Designing a minibinder against a halobacterial STAS/SEC14 domain-containing protein

The starting design is a helical minibinder of 80 residues that rests its third and fourth helices on the target, a STAS/SEC14 domain-containing protein from Halobacteria. All structures and binding outcomes here are computed rather than measured.

Target: MTSQRNEIPDPDRYEWEFENRDGVGIWFMNGWQGFADETLEAASQHYRERGKQSDIEATVAVFGDETSLPKETQEYMGEEWSANGAYTGVERVGFVSDGITAMAVKSRMDIDGAEVESFDDLEAALEWARGA

Starting design: ETEELRLIREGLRKIIKYAKKEGLDTSKLEEVLASSDLDKLMRYHGQAMKKLPASQAELQEEAQSIQIKVMRLKRKAEEQ

Modelled complex:
């Protein structure tokens, strides 16, 4: 039986969830409040390790409603996820949030050879990530 | 000591000082402060930072800036 979520390292310690949906890796950060903390660092490392695997062609990160990113954290995420995207070699990197968080992170990113886009709807992001 | 250790210890010491003023038990944080395990230091600093009350927004902002600076230094070192 293929796991739907919780394909993450050390789930007793971290709160994000991961799912591979038809070649799109999805990171659900619903429990993360937006602090630059061990959760962010571990999610970054997991993204690099898992997103580099051949079954992942694109990625989508989903921020929860309670996520609030200070400007410095937005800048850090833009830098880190640009490097992460380049490291994994995925073709498309999407971000989803109900508010401005996804757009703020996307606006700080530049990945040579990949597209970056923000969305307010997960299904729209997934359709885009699959290349449709 | 490395710059990463120096920075994170500085951040943790400030949080410990606040916690002592509030009468909170700081014994675990003081134990961690003596460690040279950067990941452990960052974990406890981050946990303590997140527990700061709204009245300590400036301290929390300083702690978050330290956390980010250390994370950047770690990434740079890993790229070597």
């Amino acid at each position: 039986m293929t796991s739907q979520r919780n394909e993450i390292p050390d789930p007793d310690r971290y709160e994000w969830e991961f799912e591979n949906r038809d070649g799109v890796g999805i990171w659900f950060m619903n429990g993360w409040q937006g602090f630059a903390d061990e959760t962010l660092e571990a999610a970054s490392q997991h993204y690099r390790e898992r997103g580099k695997q051949s079954d992942i062609e694109a990625t989508v990160a989903v921020f929860g409603d309670e996520t609030s990113l200070p400007k410095e954290t937005q800048e850090y995420m833009g830098e880190e996820w640009s490097a992460n995207g380049a490291y994994t070699g995925v073709e498309r990197v999407g971000f989803v949030s109900d508010g401005i968080t996804a757009m703020a992170v996307k606006s700080r990113m530049d990945i040579d050879g990949a597209e970056v886009e923000s969305f307010d709807d997960l299904e729209a992001a997934l359709e885009w990530a699959r290349g449709a | 000591e490395t710059e990463e250790l120096r920075l994170i210890r500085e951040g943790l010491r400030k949080i410990i000082k606040y916690a002592k003023k509030e009468g909170l038990d700081t014994s675990k944080l003081e134990e961690v402060l003596a460690s040279s395990d950067l990941d452990k230091l960052m974990r406890y600093h981050g946990q303590a930072m997140k527990k700061l009350p709204a009245s300590q927004a400036e301290l929390q902002e300083e702690a978050q800036s330290i956390q980010i600076k250390v994370m950047r230094l770690k990434r740079k070192a890993e790229e070597q």

The binder's M49, K50, Q60 and Q64 gather around F35 in a target loop, while its I68 and M71 lie between target A36 and Y76. Binder R43, K50, R72, K74 and R75 form salt bridges with the acidic surface nearby. Below, residues belong to the binder unless marked as the target's.

Trial 1. What happens with R43→E, Q47→D and I68→T?

Prediction: The variant comes out far behind the starting design, with no reliable pose. R43 pairs with target E38, which Q47 grazes, so acids at both positions probably repel it. Threonine also offers less nonpolar surface than I68, which rests on target A36, E72, T73 and Y76.

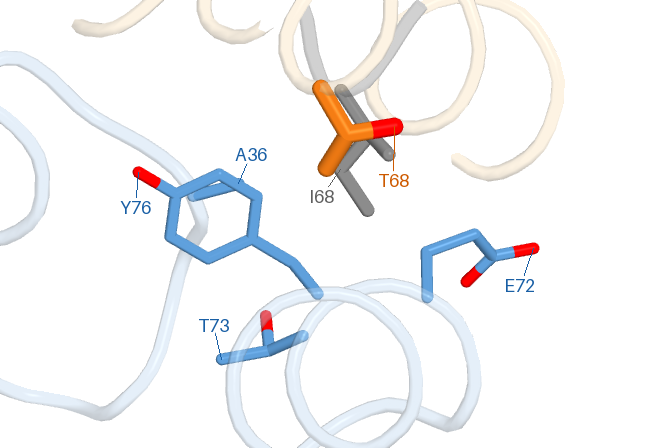
I68→T beside target A36, E72, T73 and Y76, with the old side chain gray, the new one orange and target residues blue. Here and below, any dashes link polar atoms that lie close in one sampled model; the description keeps to bonds found in a majority of the models.

Trial 2. How do Q64→P and I68→G fare?

Prediction: They fall far behind, and the binder's placement becomes uncertain. Proline cannot reproduce Q64's hydrogen bond to the backbone of target A36, and glycine removes I68's packing. Both may also destabilize helix 4.

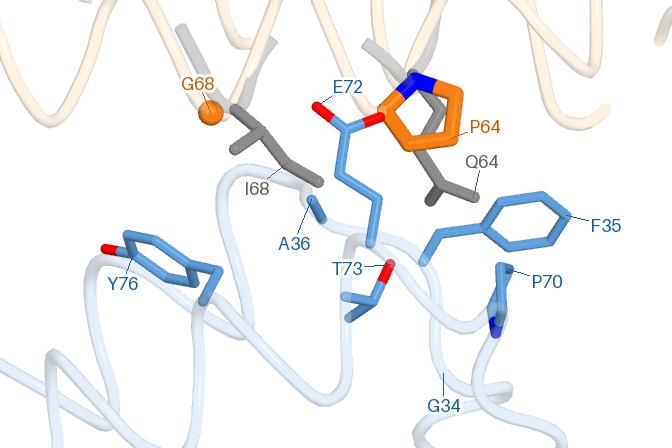
Q64→P and I68→G overlaid on the earlier pose, near target F35, A36 and Y76.

Trial 3. What follows from R43→H, Q64→K and R72→Q?

Prediction: This design trails by a wide margin, without a dependable pose. The salt bridges from R43 to target E38 and from R72 to target E79 are probably lost, and lysine may fit the target loop less well than Q64.

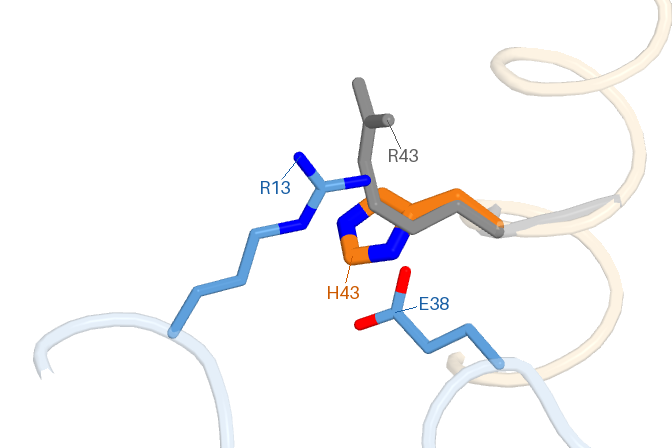
R43→H overlaid on the earlier pose, near target R13 and E38.

Trial 4. Where do M49→D, M71→F and E78→Q leave the design?

Prediction: It ends up far behind, with no convincing docking. M49 packs against target F35, where a short, charged aspartate seems a poor substitute. M71 touches target A36, L40, E41 and Y76, and E78 only brushes target Q45, but this trial cannot separate the effects.

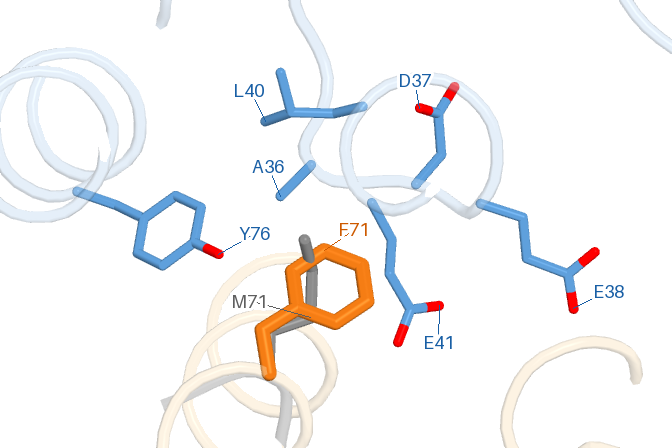
M71→F among target A36, L40, E41 and Y76.

Trial 5. What about M71→K, R72→D and R75→Q?

Prediction: The combination comes out far behind, and its pose is unresolved. Lysine brings charge to M71's partly nonpolar site, aspartate likely repels R72's partner, target E79, and glutamine cannot keep R75's salt bridge to target E80.

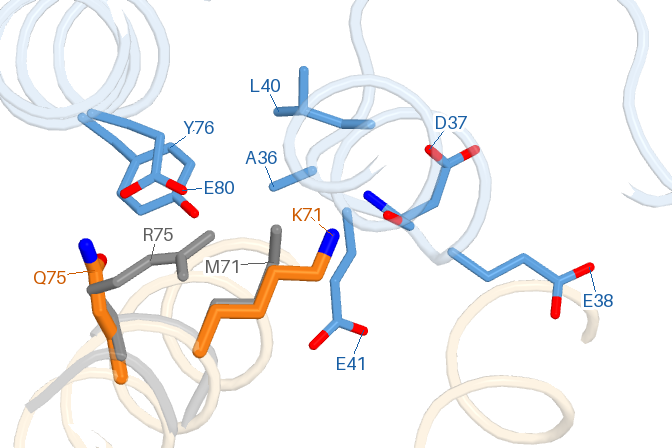
M71→K and R75→Q overlaid on the earlier pose, near target E41, Y76 and E80.

Trial 6. What do Q64→L and S65→Q do?

Prediction: The pair lands far behind, with no trustworthy placement. Leucine could cover target F35, but its side chain cannot hydrogen-bond to target A36. Glutamine may be too long to preserve S65's bond to target E72.

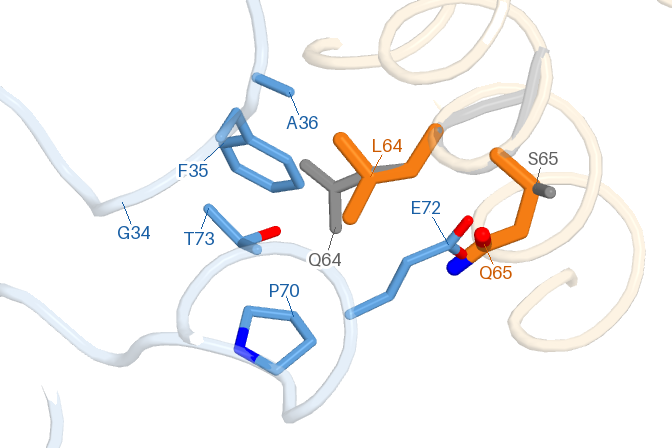
Q64→L and S65→Q overlaid on the earlier pose, near target F35, A36 and E72.

Trial 7. How does a design with K50→A, Q60→E and M71→H compare?

Prediction: It is far behind and lacks a clear binding mode. Alanine gives up K50's salt bridge to target D37 and probably its packing on target F35. Glutamate adds negative charge beside that ring, and histidine may be too polar for M71's site.

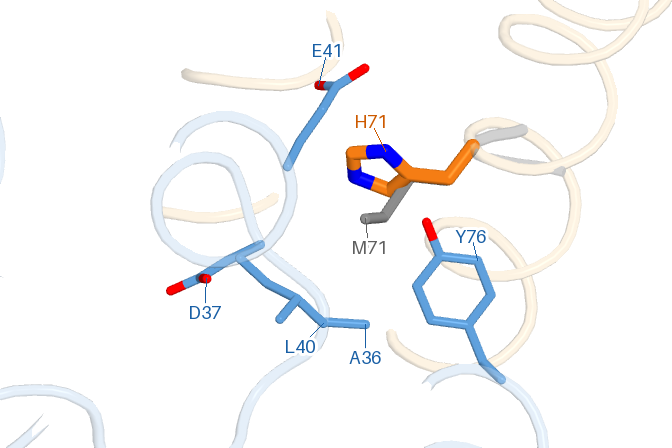
M71→H overlaid on the earlier pose, near target A36, E41 and Y76.

Trial 8. What results from M71→H, R72→L and R75→Q?

Prediction: The variant drops far behind, with its position in doubt. Removing the arginines forfeits salt bridges to target E79 and E80, which may compound a poor fit of histidine against target A36 and Y76.

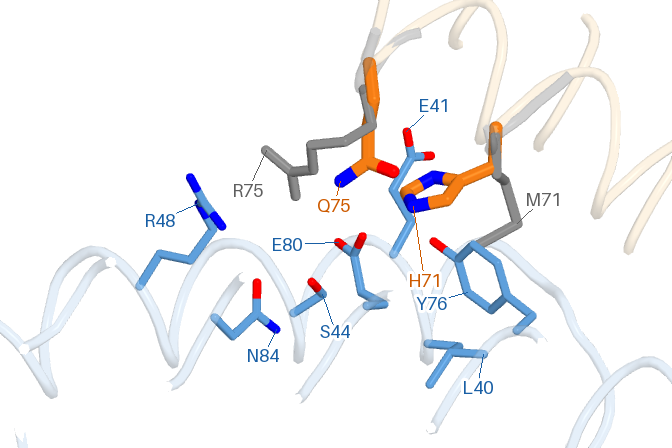
M71→H and R75→Q overlaid on the earlier pose, near target R48, Y76 and E80.

Trial 9. How do R43→D, Q60→I and Q64→I perform?

Prediction: They come out far behind, yielding no credible complex. Although isoleucines might suit target F35, Q64's hydrogen bond is sacrificed, and aspartate likely turns R43's attraction to target E38 into repulsion.

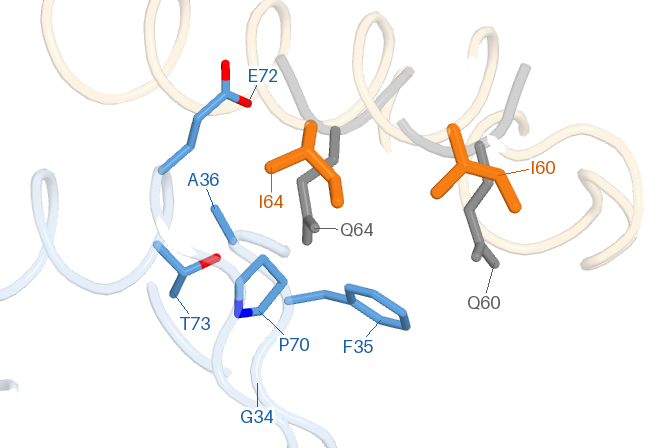
Q64→I and Q60→I near target G34, F35 and A36.

Trial 10. What comes of I68→V, R72→V and K74→R?

Prediction: The design comes out about level, and the starting design remains the best so far. V68 keeps contact with target E72 and Y76 but not A36 or T73. V72 packs on target Y76 and E80, giving up the bridge to E79, while R74 preserves the bridge to target E41. Q64 and S65 lose their hydrogen bonds to target A36 and E72, though Q64 now rests on target P70 and E72. The new packing may offset the losses.

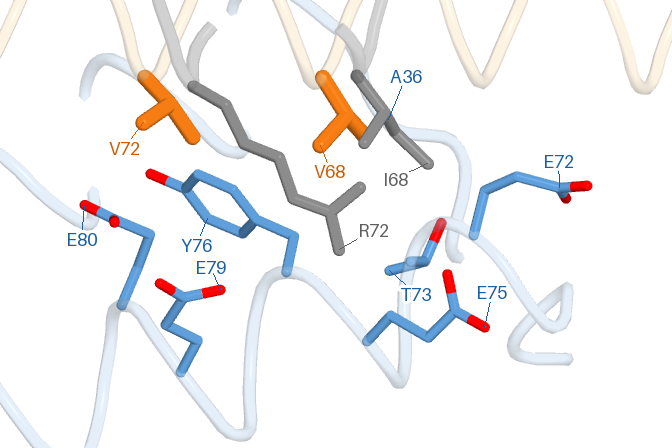
I68→V and R72→V near target E72, Y76, E79 and E80.

Trial 11. What is the effect of K50→I, I68→R and M71→L?

Prediction: This set finishes far behind, with no reliable pose. Isoleucine cannot pair with target D37 as K50 does, and arginine may be too long and charged for I68's site. Leucine keeps position 71 nonpolar, and its own effect is unclear.

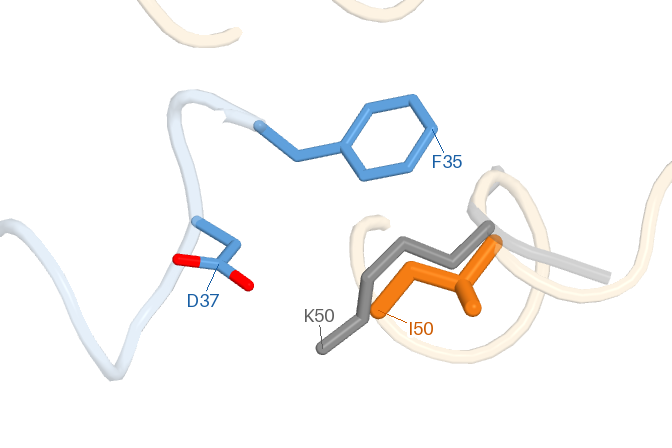
K50→I overlaid on the earlier pose, beside target F35 and D37.

Trial 12. What happens with R9→K and M71→L?

Prediction: The variant comes out ahead and becomes the best design so far. Position 9, in helix 1, makes no lasting target contact before or after. L71 retains packing on target A36, E41 and Y76 but loses L40, so the contacts do not explain the gain. Leucine's presence here suggests that K50→I or I68→R drove the drop in trial 11.

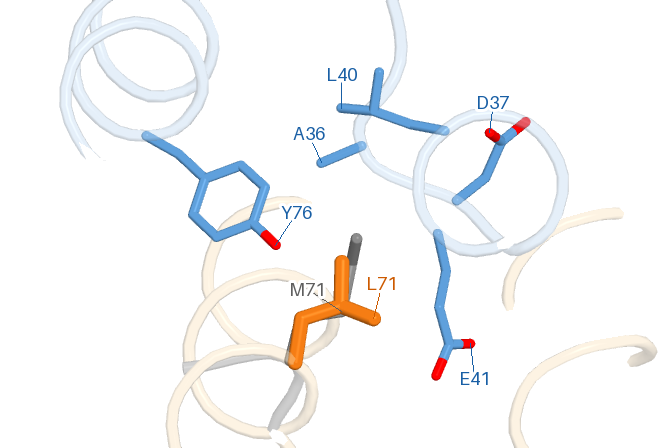
M71→L among target A36, L40, E41 and Y76.

Trial 13. On that new base, how do R13→K, A48→S and E78→Q fare?

Prediction: They move the design ahead, and all are carried forward. Positions 13 and 48 have no steady target contact, and Q78, like E78, only skims target Q45. Elsewhere, Q64 gains a hydrogen bond to the backbone of target G34, and Q67 now packs on target A36 and bonds to its backbone. A closer hold on this loop may explain the gain, though no single replacement can be credited.

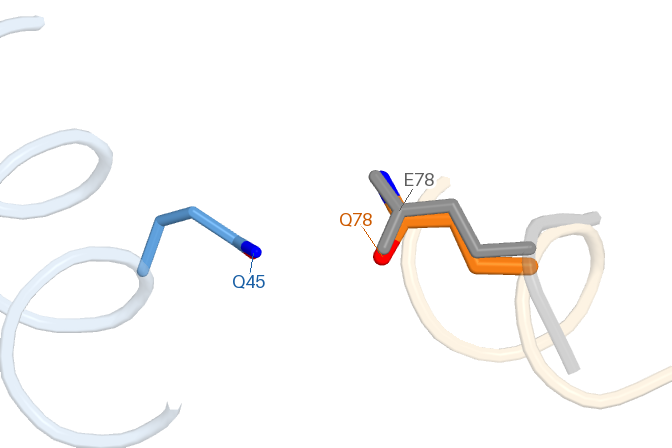
E78→Q beside target Q45.

Trial 14. What do L71→P and R72→Y bring?

Prediction: The result is far behind the best design so far, with uncertain docking. Proline probably distorts helix 4 where L71 meets target A36 and Y76, and tyrosine cannot form R72's salt bridge to target E79.

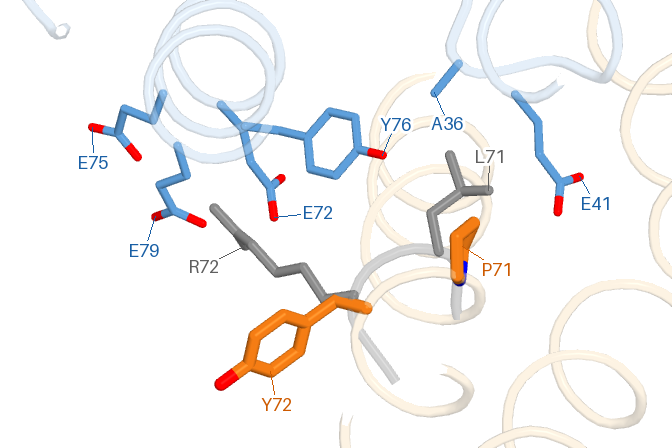
L71→P and R72→Y overlaid on the earlier pose, near target A36, Y76 and E79.

Trial 15. How about R43→N, K50→N and I68→T?

Prediction: These fall far behind, leaving no dependable pose. The asparagines remove positive charge beside target E38 and D37. Threonine resembles the valine tolerated in trial 10, but its hydroxyl may suit the patch at target Y76 less well.

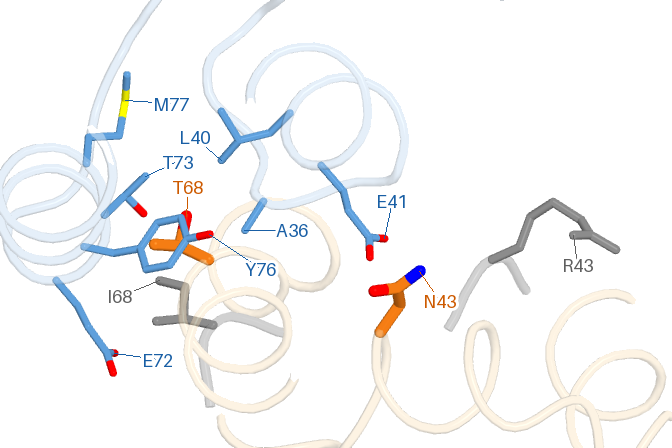
I68→T and R43→N overlaid on the earlier pose, with target A36, E41, T73 and Y76.

Trial 16. Where do Q64→V, S65→R and R72→I lead?

Prediction: The design slips far behind and has no clear placement. Valine cannot make Q64's hydrogen bonds to target G34, A36 and T73, and arginine may crowd S65's place by target E72. Isoleucine drops R72's salt bridge, though trial 10 suggests that loss can be tolerated.

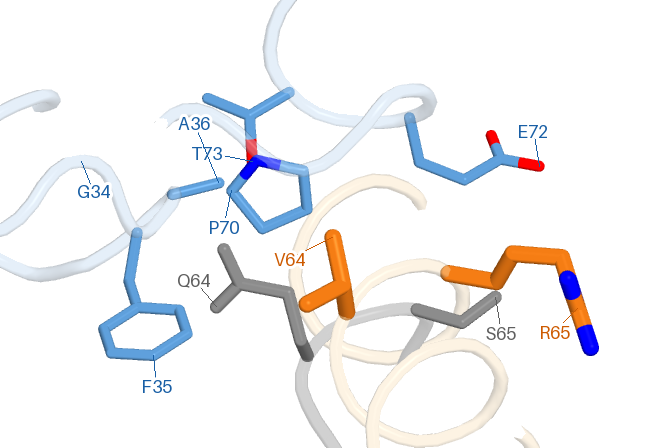
Q64→V and S65→R near target G34, A36, E72 and T73.

Trial 17. What follows from Q64→M, I68→H and R72→N?

Prediction: The variant comes out far behind, without a convincing pose. Methionine lacks Q64's amide for bonding to the target loop, while histidine and asparagine probably pack less well on target Y76 than I68 and R72.

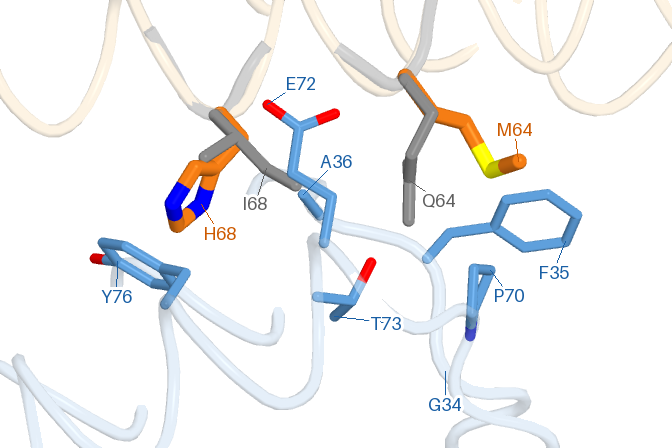
Q64→M and I68→H overlaid on the earlier pose, near target F35, A36 and Y76.

Trial 18. How do L7→I, K40→L and L71→F compare?

Prediction: The design comes out ahead, and these replacements are kept. Positions 7 and 40 make no lasting target contact. F71 retains leucine's packing on target A36, E41 and Y76 and also reaches target D37, so the larger ring may fill the site better. D39 no longer sits close to the like-charged target E41, although Q64 loses its bond to target G34 and its packing on A36. With F71 and Q78 both accepted, M49→D becomes the likeliest cause of the drop in trial 4.

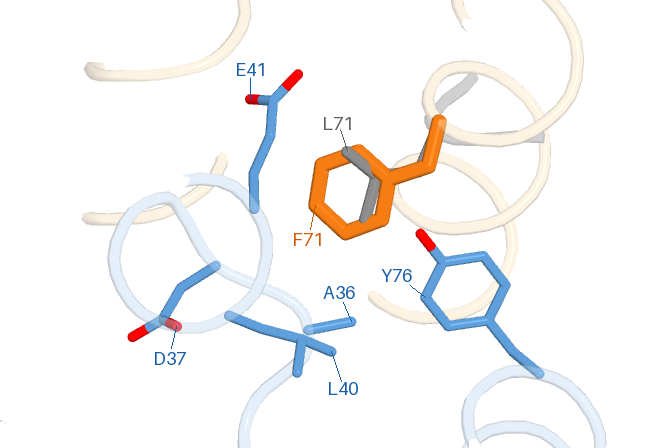
L71→F among target A36, D37, E41 and Y76.

This last design is the best overall, far ahead of the start in the prediction and with a confidently modelled interface. It carries L7→I, R9→K, R13→K, K40→L, A48→S, M71→F and E78→Q.

Final design: ETEELRIIKEGLKKIIKYAKKEGLDTSKLEEVLASSDLDLLMRYHGQSMKKLPASQAELQEEAQSIQIKVFRLKRKAQEQ

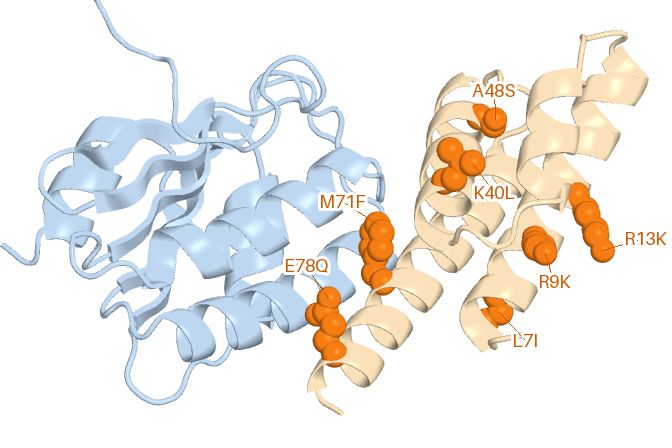
The final complex, with the target pale blue, the binder pale orange and side chains that differ from the start as orange spheres.

The predictions favor a nonpolar center against target A36 and Y76, with isoleucine or perhaps valine at binder position 68 and phenylalanine or leucine at 71. Around target F35 and its loop, they favor M49 and Q60 for packing and Q64 and Q67 for backbone hydrogen bonds, with S65 bonding to target E72 nearby. At the rim, positive R43, K50, R72, K74 and R75 match target E38, D37, E79, E41 and E80 respectively, although 72 can be valine and 74 arginine in one combination.

Since every trial combines replacements, individual preferences remain inferences. The predictions argue against acids at 43, 49 or 72, polar or charged side chains at 68 or 71, replacing Q64 or K50, and proline or glycine in the binding stretch of helix 4.